# Side-chain substitutions in a minibinder against Sirex odorant binding protein 11

The target was odorant binding protein 11 from Sirex, a member of a family of small insect proteins that carry odor molecules.

Target sequence: MKSFFLICFLCISGTLAARPKAETKEECYKSSGLTADDVKAVKSSSLTPEQQKVLGAYFVCFLKDRGILSDNGHFDIEASKKDIEPEHLEIAQPVLEVCGKDEGSNALETTMKLLMCTKEKSGNVLFETLDLF

The site was mostly helical. One stretch of the target contributed Glu87, His88, Glu90, Ile91, Pro94 and Val95, and another contributed Lys121, Ser122, the loop residue Gly123, Asn124, Val125, Glu128 and Thr129. The 76-residue binder faced it with helices 3 and 4 and the loop between them.

Starting binder sequence: QTVEDVFEAAEKYFKEKSEEAFNEAKQIISDYVSENSKSPLLKRFVEQLKGQPKEDVKFNIALIRYILKLIAKEQQ

Here is the predicted structure of the unmutated complex.
Amino acid sequence: MKSFFLICFLCISGTLAARPKAETKEECYKSSGLTADDVKAVKSSSLTPEQQKVLGAYFVCFLKDRGILSDNGHFDIEASKKDIEPEHLEIAQPVLEVCGKDEGSNALETTMKLLMCTKEKSGNVLFETLDLF
Amino acid sequence: QTVEDVFEAAEKYFKEKSEEAFNEAKQIISDYVSENSKSPLLKRFVEQLKGQPKEDVKFNIALIRYILKLIAKEQQ
């Protein structure tokens, strides 16, 4: 009886728990081809069109894997807030409330609009504050 | 500049939300960080703060609060 309850509890926790961001990042680096030089370029200067595509693919992967972005390009602001550490919500929330509403026609377009808006509104603050890379 | 001056200037801006209080808070925070911190992260956030439009009050408050948290961590 005790072992049965313990096994059931672990199965539920193991299968339903949000996975660490590090696992999402690792998968999305692989699938997009995003490099350390690309990440540096996000934070320091303008991006080439090729870097923009790779960054977009990374974040489409990241946001979909974490349940924040739908295939149709819907950005779920509440899901995004739940995925942000409580200590960072105050800085992130005014940006998400503005930039999370401007959706595109698909997942990639919504993601690129979100990233551009975030950069325009906050500079690098969120890219350096949130655990995104 | 002292850490008490920084927090006092920030609280004045949070209450008044005026351009004058914003400019004062920016100057006091910038001077404090320049004089007392070697953190590249704090310096980059202060540069962002210095470039902020005065009209973006909600984000400016959030940015200053985050800067205050980083300063407070350095005090520990």

All structures and binding outcomes described here were predicted by computer, and none was measured. At each step a script altered the working design, the best binder up to that point, and the variant was compared with it. Residues numbered up to 76 below are the binder's, and higher numbers are the target's.

## The binder opposite Pro94, Val125 and Glu90

The first step put aspartate in place of Lys58, on helix 4. All told, this variant was predicted to bind the target more strongly, and it became the working design. The lysine had rested against the target's Pro94 and formed a salt bridge with Glu97, whereas the aspartate only grazed Pro94. These contacts did not explain the gain, but the salt bridge was evidently dispensable.

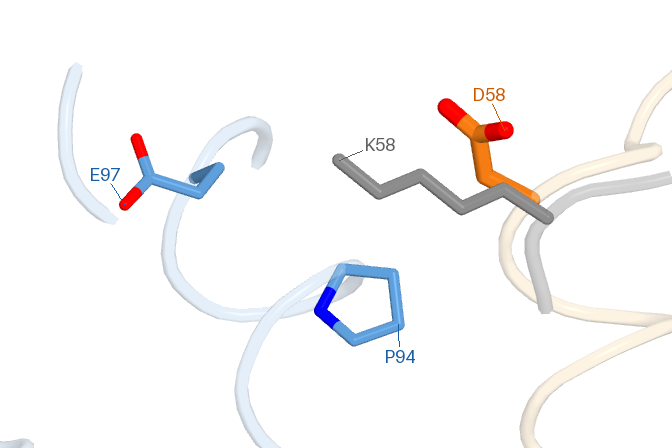
Aspartate in place of Lys58 near the target's Pro94 and Glu97, with the old side chain gray, the new one orange and target residues blue, as in all close-ups. These views use one predicted model apiece and draw its polar contacts as dashes; the text follows the consensus of the predictions, so the two can differ.

Tyrosine in place of Gln48, on helix 3, probably lowered affinity a great deal according to the model, and Gln48 was kept. The glutamine had lain against the target's Val125. The tyrosine also reached Asn124 and Glu128, forming a hydrogen bond with the latter. The added contacts brought no benefit, perhaps because the rigid ring was awkward to accommodate between the helices.

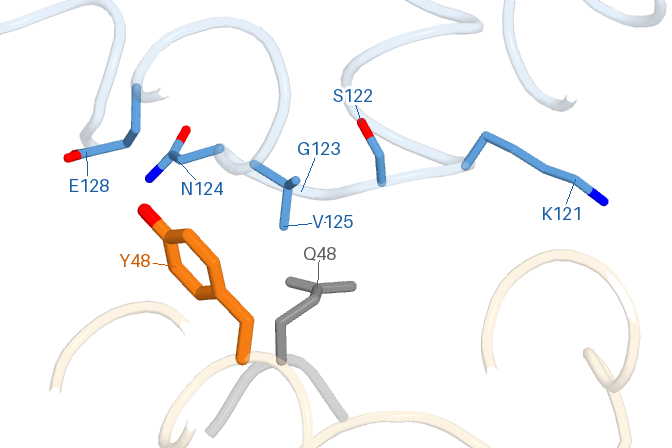
Tyrosine in place of Gln48, with target residues Lys121 to Val125 and Glu128.

With asparagine in place of Asp58 and glutamate in place of Lys69, both on helix 4, the binder was expected to prove far inferior, and the pair was discarded. Asparagine skimmed the target's Pro94 much as aspartate had. Lys69, however, had formed a salt bridge with Glu90, and the glutamate set a like charge beside that residue. Arg44 also lost its packing against Glu128, and Tyr66 against Ile91. Repulsion was a plausible cause, although neither substitution was tested alone.

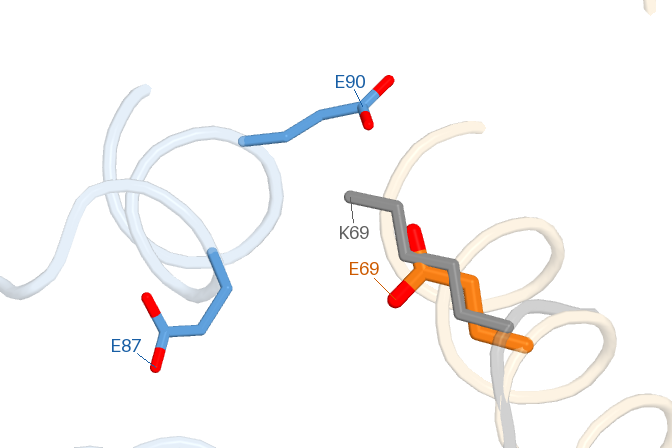
Glutamate in place of Lys69, with the target's Glu87 and Glu90.

When glutamate was introduced in place of Gln48, computed affinity held about steady, and the working design was unchanged. The glutamate retained contact with the target's Val125 and added Ser122, while the binder's Gln52 gained a hydrogen bond to the backbone of Lys121. Glutamate closely resembles glutamine in shape, so size seemed to matter more than charge at this helix 3 position.

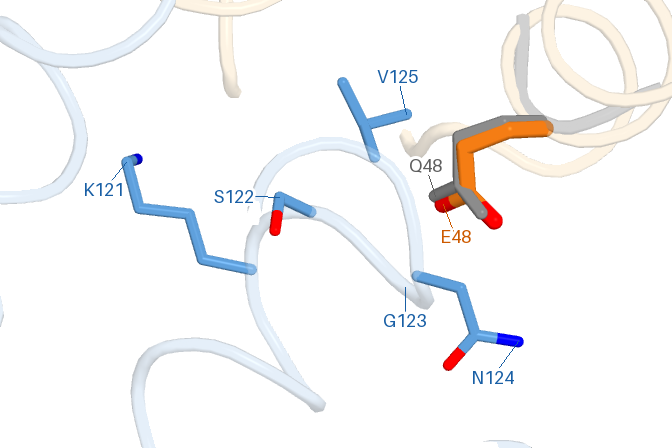
Glutamate in place of Gln48, with target residues Lys121 to Val125.

## The rim near Glu128 and the face of helix 4

Lysine in place of Phe7, on helix 1, was evaluated together with glutamine in place of Leu41, on helix 3. This binder was predicted to bind more strongly than the working design, and both substitutions were carried forward. Position 7 had no stable contact with the target before or after. Leu41 had leaned on the target's Glu128, and the glutamine made no lasting contact. A polar residue may have suited that charged rim better, but the gain could not be assigned to either substitution.

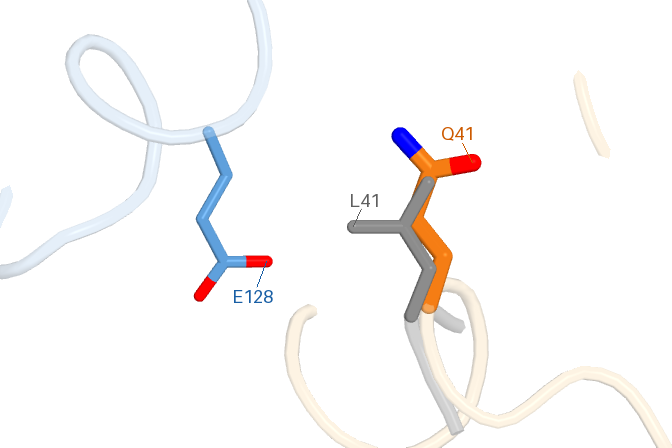
Glutamine in place of Leu41, with the target's Glu128.

For the variant with tyrosine in place of Ala62, on helix 4, the modelled strength of binding shrank sharply, and alanine was retained. In the working design its methyl group sat against the target's Pro94. With tyrosine, the model could not place the binder reliably. The likeliest reading was that the helix passed too close to the target here to admit an aromatic ring.

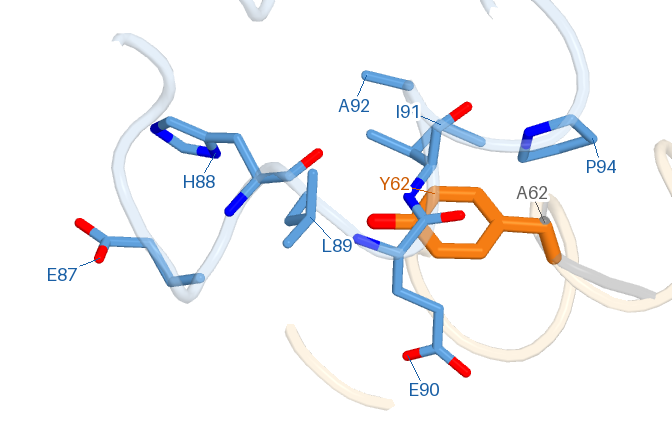
Tyrosine in place of Ala62, with the variant laid onto the earlier design's pose beside target residues Glu87 to Ala92 and Pro94.

The next step put arginine in place of Lys69, farther along helix 4. Overall, the variant was predicted to bind much as before, so lysine stayed. The salt bridge with the target's Glu90 gave way to packing against Glu87 and a hydrogen bond to its backbone, and the binder's Phe59 lost contact with Val125. Either long, positive side chain appeared to suit this acidic patch.

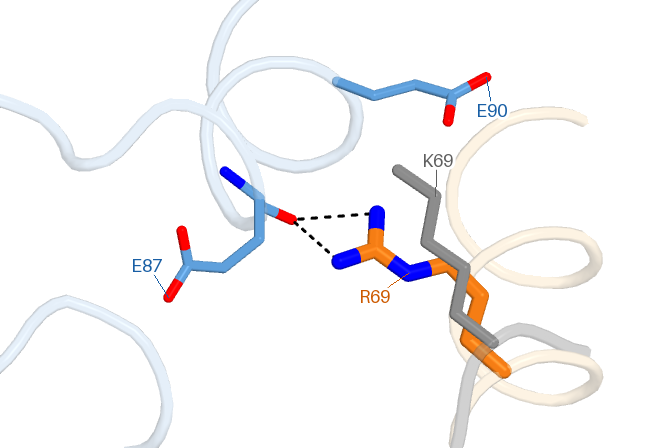
Arginine in place of Lys69, with the target's Glu87 and Glu90.

## The loop facing Lys121

In the loop, methionine in place of Gln52 combined with serine in place of Asp56 probably reduced affinity greatly, by the model's estimate, and neither was adopted. Gln52 had only brushed the target's Lys121, while the methionine settled against Ser122. The serine exchanged the aspartate's salt bridge with Lys121 for hydrogen bonding to the backbone of Glu120 and Lys121.

The effects spread beyond the loop. Phe45 moved from Val125 to Thr129, Gln48 formed a hydrogen bond with Glu128, Phe59 met Lys121, and Arg44 lost both its packing and its salt bridge with Glu128. The new contacts apparently did not compensate for the lost charge pairs, though the two substitutions could not be separated.

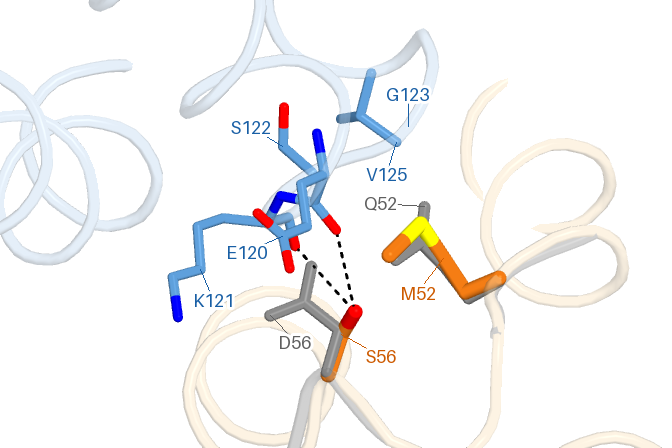
Methionine in place of Gln52 and serine in place of Asp56, with the old binder laid onto the new pose beside target residues Glu120 to Gly123 and Val125.

With lysine installed in place of Asp56, the binder was predicted to be much poorer, and the aspartate remained. The salt bridge with the target's Lys121 could no longer form, and no trustworthy arrangement of the complex emerged. The substitution replaced an attractive pair with like charges, which suggested that this loop position needed an acid.

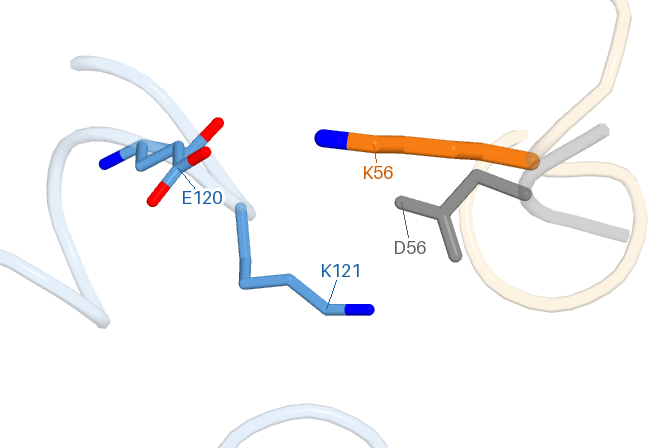
Lysine in place of Asp56, with the target's Glu120 and Lys121.

## Along helix 3

Once isoleucine was introduced in place of Leu42, on helix 3, predicted affinity rose, and the variant became the working design. Neither residue touched the target consistently, and elsewhere the binder's Phe59 lost contact with Val125. The contacts offered no explanation, although branching closer to the backbone might have adjusted the binder's own packing.

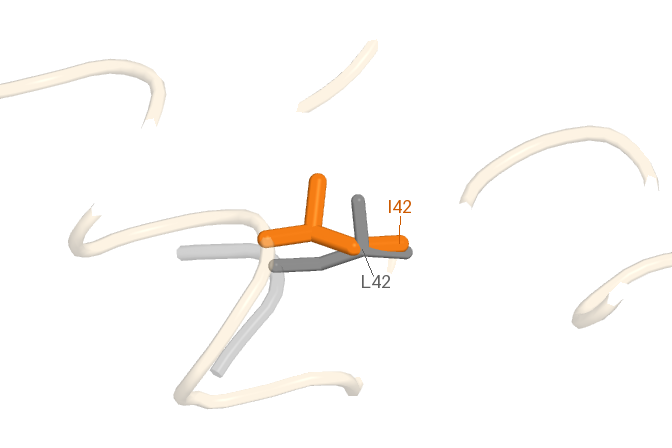
Isoleucine in place of Leu42, with no target residue close enough to be drawn.

Glutamate in place of Gln48 was evaluated again in this new background. The binder was computed to bind about as strongly as the working design, which kept its glutamine. Both side chains lay against the target's Ser122 and Val125, supporting the inference that their shared shape counted for more than their charge.

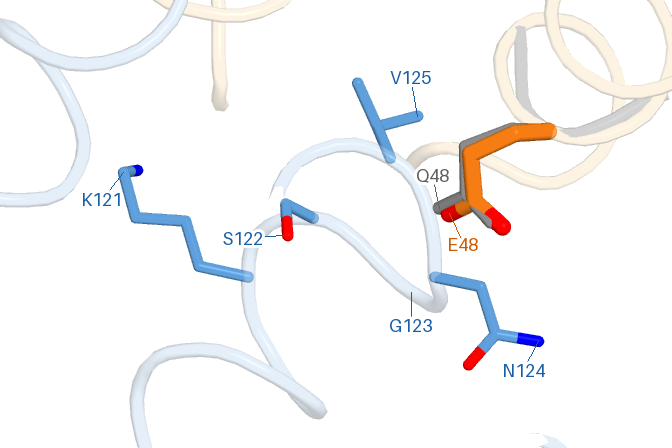
Glutamate in place of Gln48 in the Ile42 background, with target residues Lys121 to Val125.

## The surface around Ile91 and Val125

For the variant with isoleucine in place of Arg65 and phenylalanine in place of Tyr66, both on helix 4, predicted binding weakened, and the pair was dropped. Isoleucine still touched the target's Glu90 but could not reproduce the arginine's salt bridge. Phenylalanine kept the ring against Ile91 and Thr129 and touched His88, but lacked the hydroxyl that had hydrogen-bonded to that histidine. Lys69, by then bonded to the backbone of Glu87, lost that link too. The polar interactions probably mattered, in unknown shares.

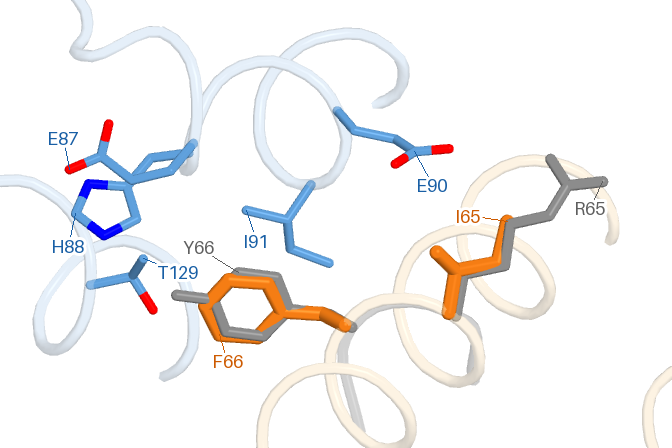
Phenylalanine in place of Tyr66 and isoleucine in place of Arg65, with the target's Glu87, His88, Glu90, Ile91 and Thr129.

Another step put leucine in place of Phe45, on helix 3, and glutamine in place of Tyr66, on helix 4. Taken together, they were predicted to weaken binding greatly and were not retained. Leucine kept the phenylalanine's contact with the target's Val125 but no longer reached Glu128. Glutamine gave up the tyrosine's hydrogen bond and packing, making only glancing contact with Glu87 and Ile91, and the binder's Leu63 parted from Val125. Removing both rings seemed to leave the hydrophobic surface poorly covered, though neither loss was isolated.

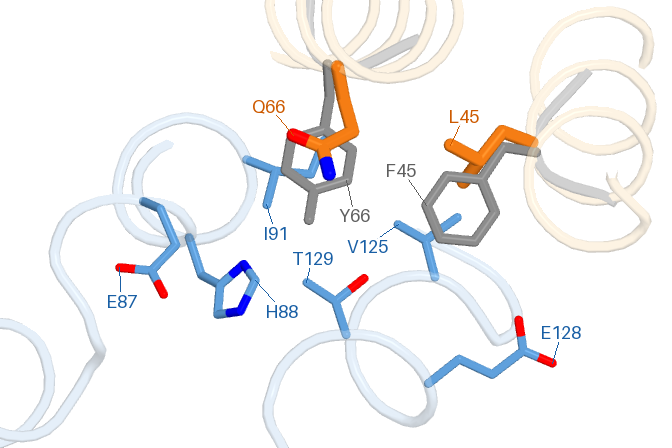
Glutamine in place of Tyr66 and leucine in place of Phe45, with the target's Glu87, His88, Ile91, Val125, Glu128 and Thr129.

According to the model, phenylalanine in place of Leu63, on helix 4, probably lowered affinity, so leucine was kept. Both residues spanned the target's Ile91 and Val125. With the ring present, however, Gln48 lost contact with Ser122, Phe59 with Pro94, and Lys69 with the backbone of Glu87. This suggested that extra bulk at the center eased the surrounding residues off the target.

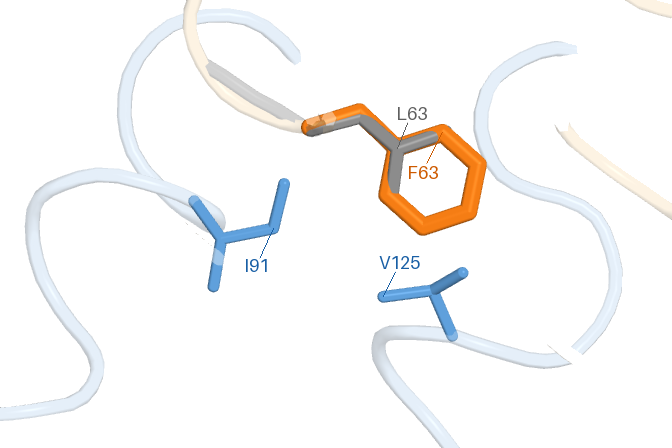
Phenylalanine in place of Leu63, with the target's Ile91 and Val125.

With tyrosine installed in place of both Asp56, in the loop, and Leu63, on helix 4, the binder was expected to be far weaker, and the working design stood. Tyr56 lay against the target's Lys121 without a salt bridge, and Tyr63 held Val125 but not Ile91. Ala62 gained contact with Glu90, while Phe45 left Val125 and Glu128 and Gln48 left Ser122. Both substitutions resembled earlier unfavorable ones, so either could have contributed.

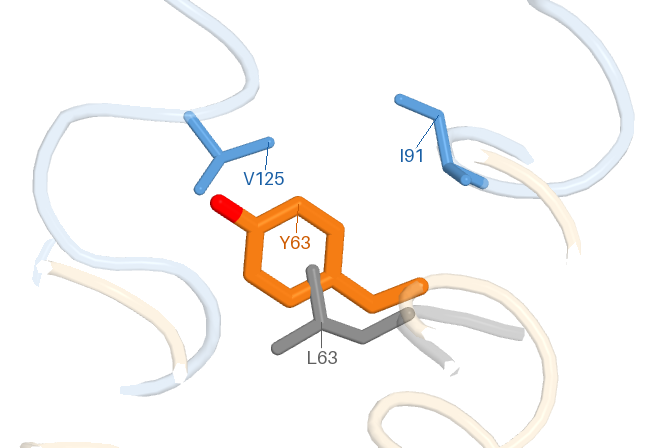
Tyrosine in place of Leu63, with the target's Ile91 and Val125.

## The Glu128 contact and the start of helix 4

When tyrosine was introduced in place of Arg44, on helix 3, computed affinity fell steeply, and arginine was retained. The ring rested on the target's Glu128, where the arginine had formed a salt bridge. Phe59 regained Val125, and Gln48 lost Ser122. Neutral packing appeared to be a poor substitute for a complementary charge.

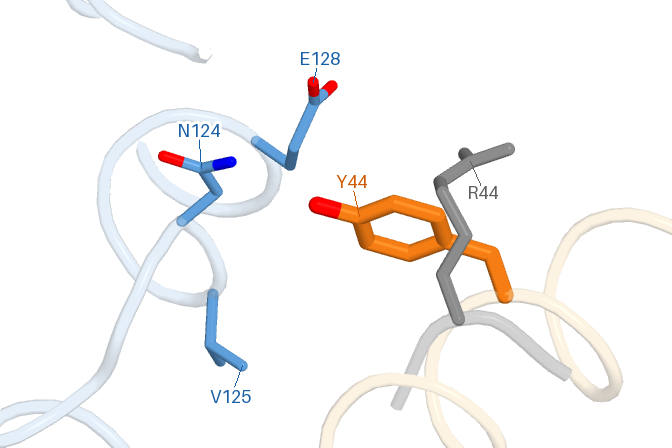
Tyrosine in place of Arg44, with the target's Asn124, Val125 and Glu128.

Leucine in place of Val57, at the start of helix 4, was evaluated next. This binder was predicted to bind about as strongly as the working design, and valine stayed. Neither side chain made sustained contact with the target, consistent with a conservative change outside the binding surface.

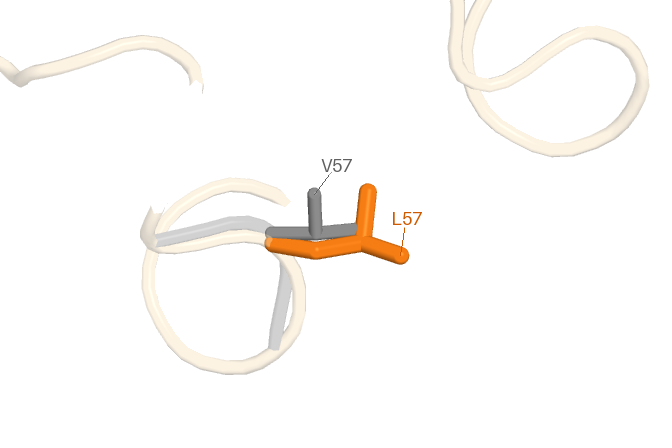
Leucine in place of Val57, with no target residue close enough to be drawn.

For the variant with glutamate in place of Arg44, the expected strength of binding declined, and the substitution was set aside. The salt bridge from helix 3 to the target's Glu128 became a close approach of negative charges. The penalty was nevertheless smaller than with tyrosine, so charge was probably only part of the explanation. A flexible glutamate may have been easier to accommodate than a ring.

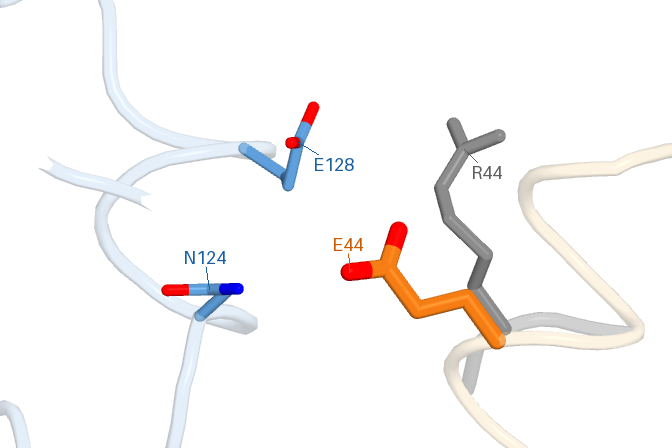
Glutamate in place of Arg44, with the target's Asn124 and Glu128.

A further step put glutamine in place of Phe59, on helix 4. On the whole, this variant was predicted to bind far more weakly, and it was not carried forward. The phenylalanine had covered the target's Ile91, Pro94, Val95 and Ser122, of which glutamine reached only Pro94. A slimmer, polar side chain presumably could not fill this largely nonpolar patch.

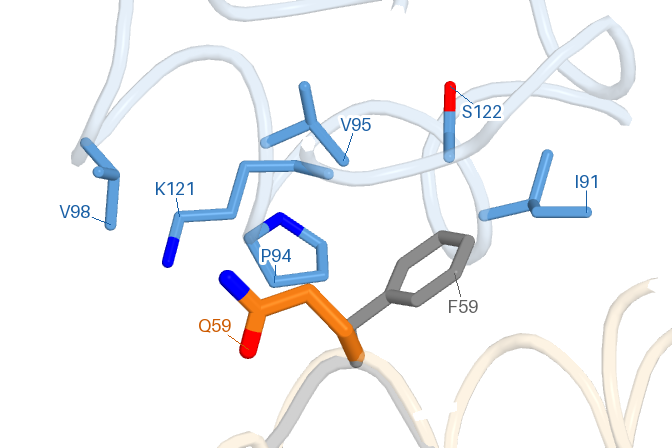
Glutamine in place of Phe59, with the target's Ile91, Pro94, Val95, Val98, Lys121 and Ser122.

## The interface as a whole

The best design carried lysine in place of Phe7, glutamine in place of Leu41, isoleucine in place of Leu42 and aspartate in place of Lys58. It was predicted to bind far more strongly than the starting design, with a confidently modelled interface. None of the four new residues held a firm contact with the target, so the gains appeared to be indirect.

Final binder sequence: QTVEDVKEAAEKYFKEKSEEAFNEAKQIISDYVSENSKSPQIKRFVEQLKGQPKEDVDFNIALIRYILKLIAKEQQ

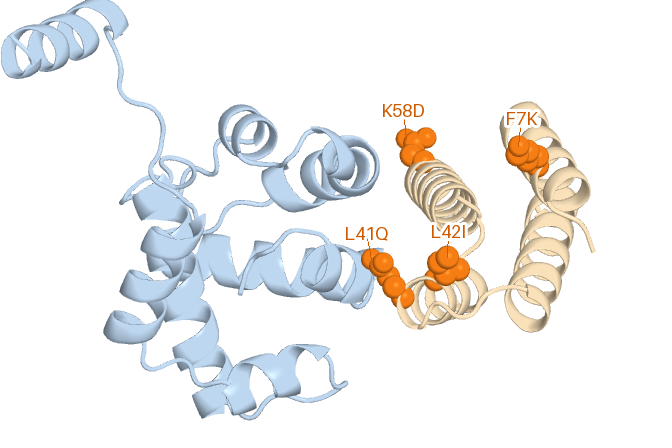
The whole final complex, with the target pale blue, the binder pale orange and the side chains that differ from the start shown as orange spheres.

The predictions favored a closely fitted hydrophobic center on the binder: a large nonpolar ring at position 59 over the target's Ile91, Pro94 and Val95, leucine at 63 across Ile91 and Val125, and a small residue at 62. Phe45 against Val125 and Tyr66 against His88, Ile91 and Thr129 were also favored, though tested only in paired substitutions. Position 48 accepted glutamine or glutamate.

Around this center, the predictions favored complementary charges: arginine at 44 for the target's Glu128 and aspartate at 56 for Lys121. With less certainty, they favored arginine at 65 for Glu90 and lysine or arginine at 69 near Glu87 and Glu90. The changes to avoid were aromatic rings at 44, 48, 62 and 63, a smaller polar residue at 59, and any charge matching that of the target residue opposite positions 44, 56 or, probably, 69.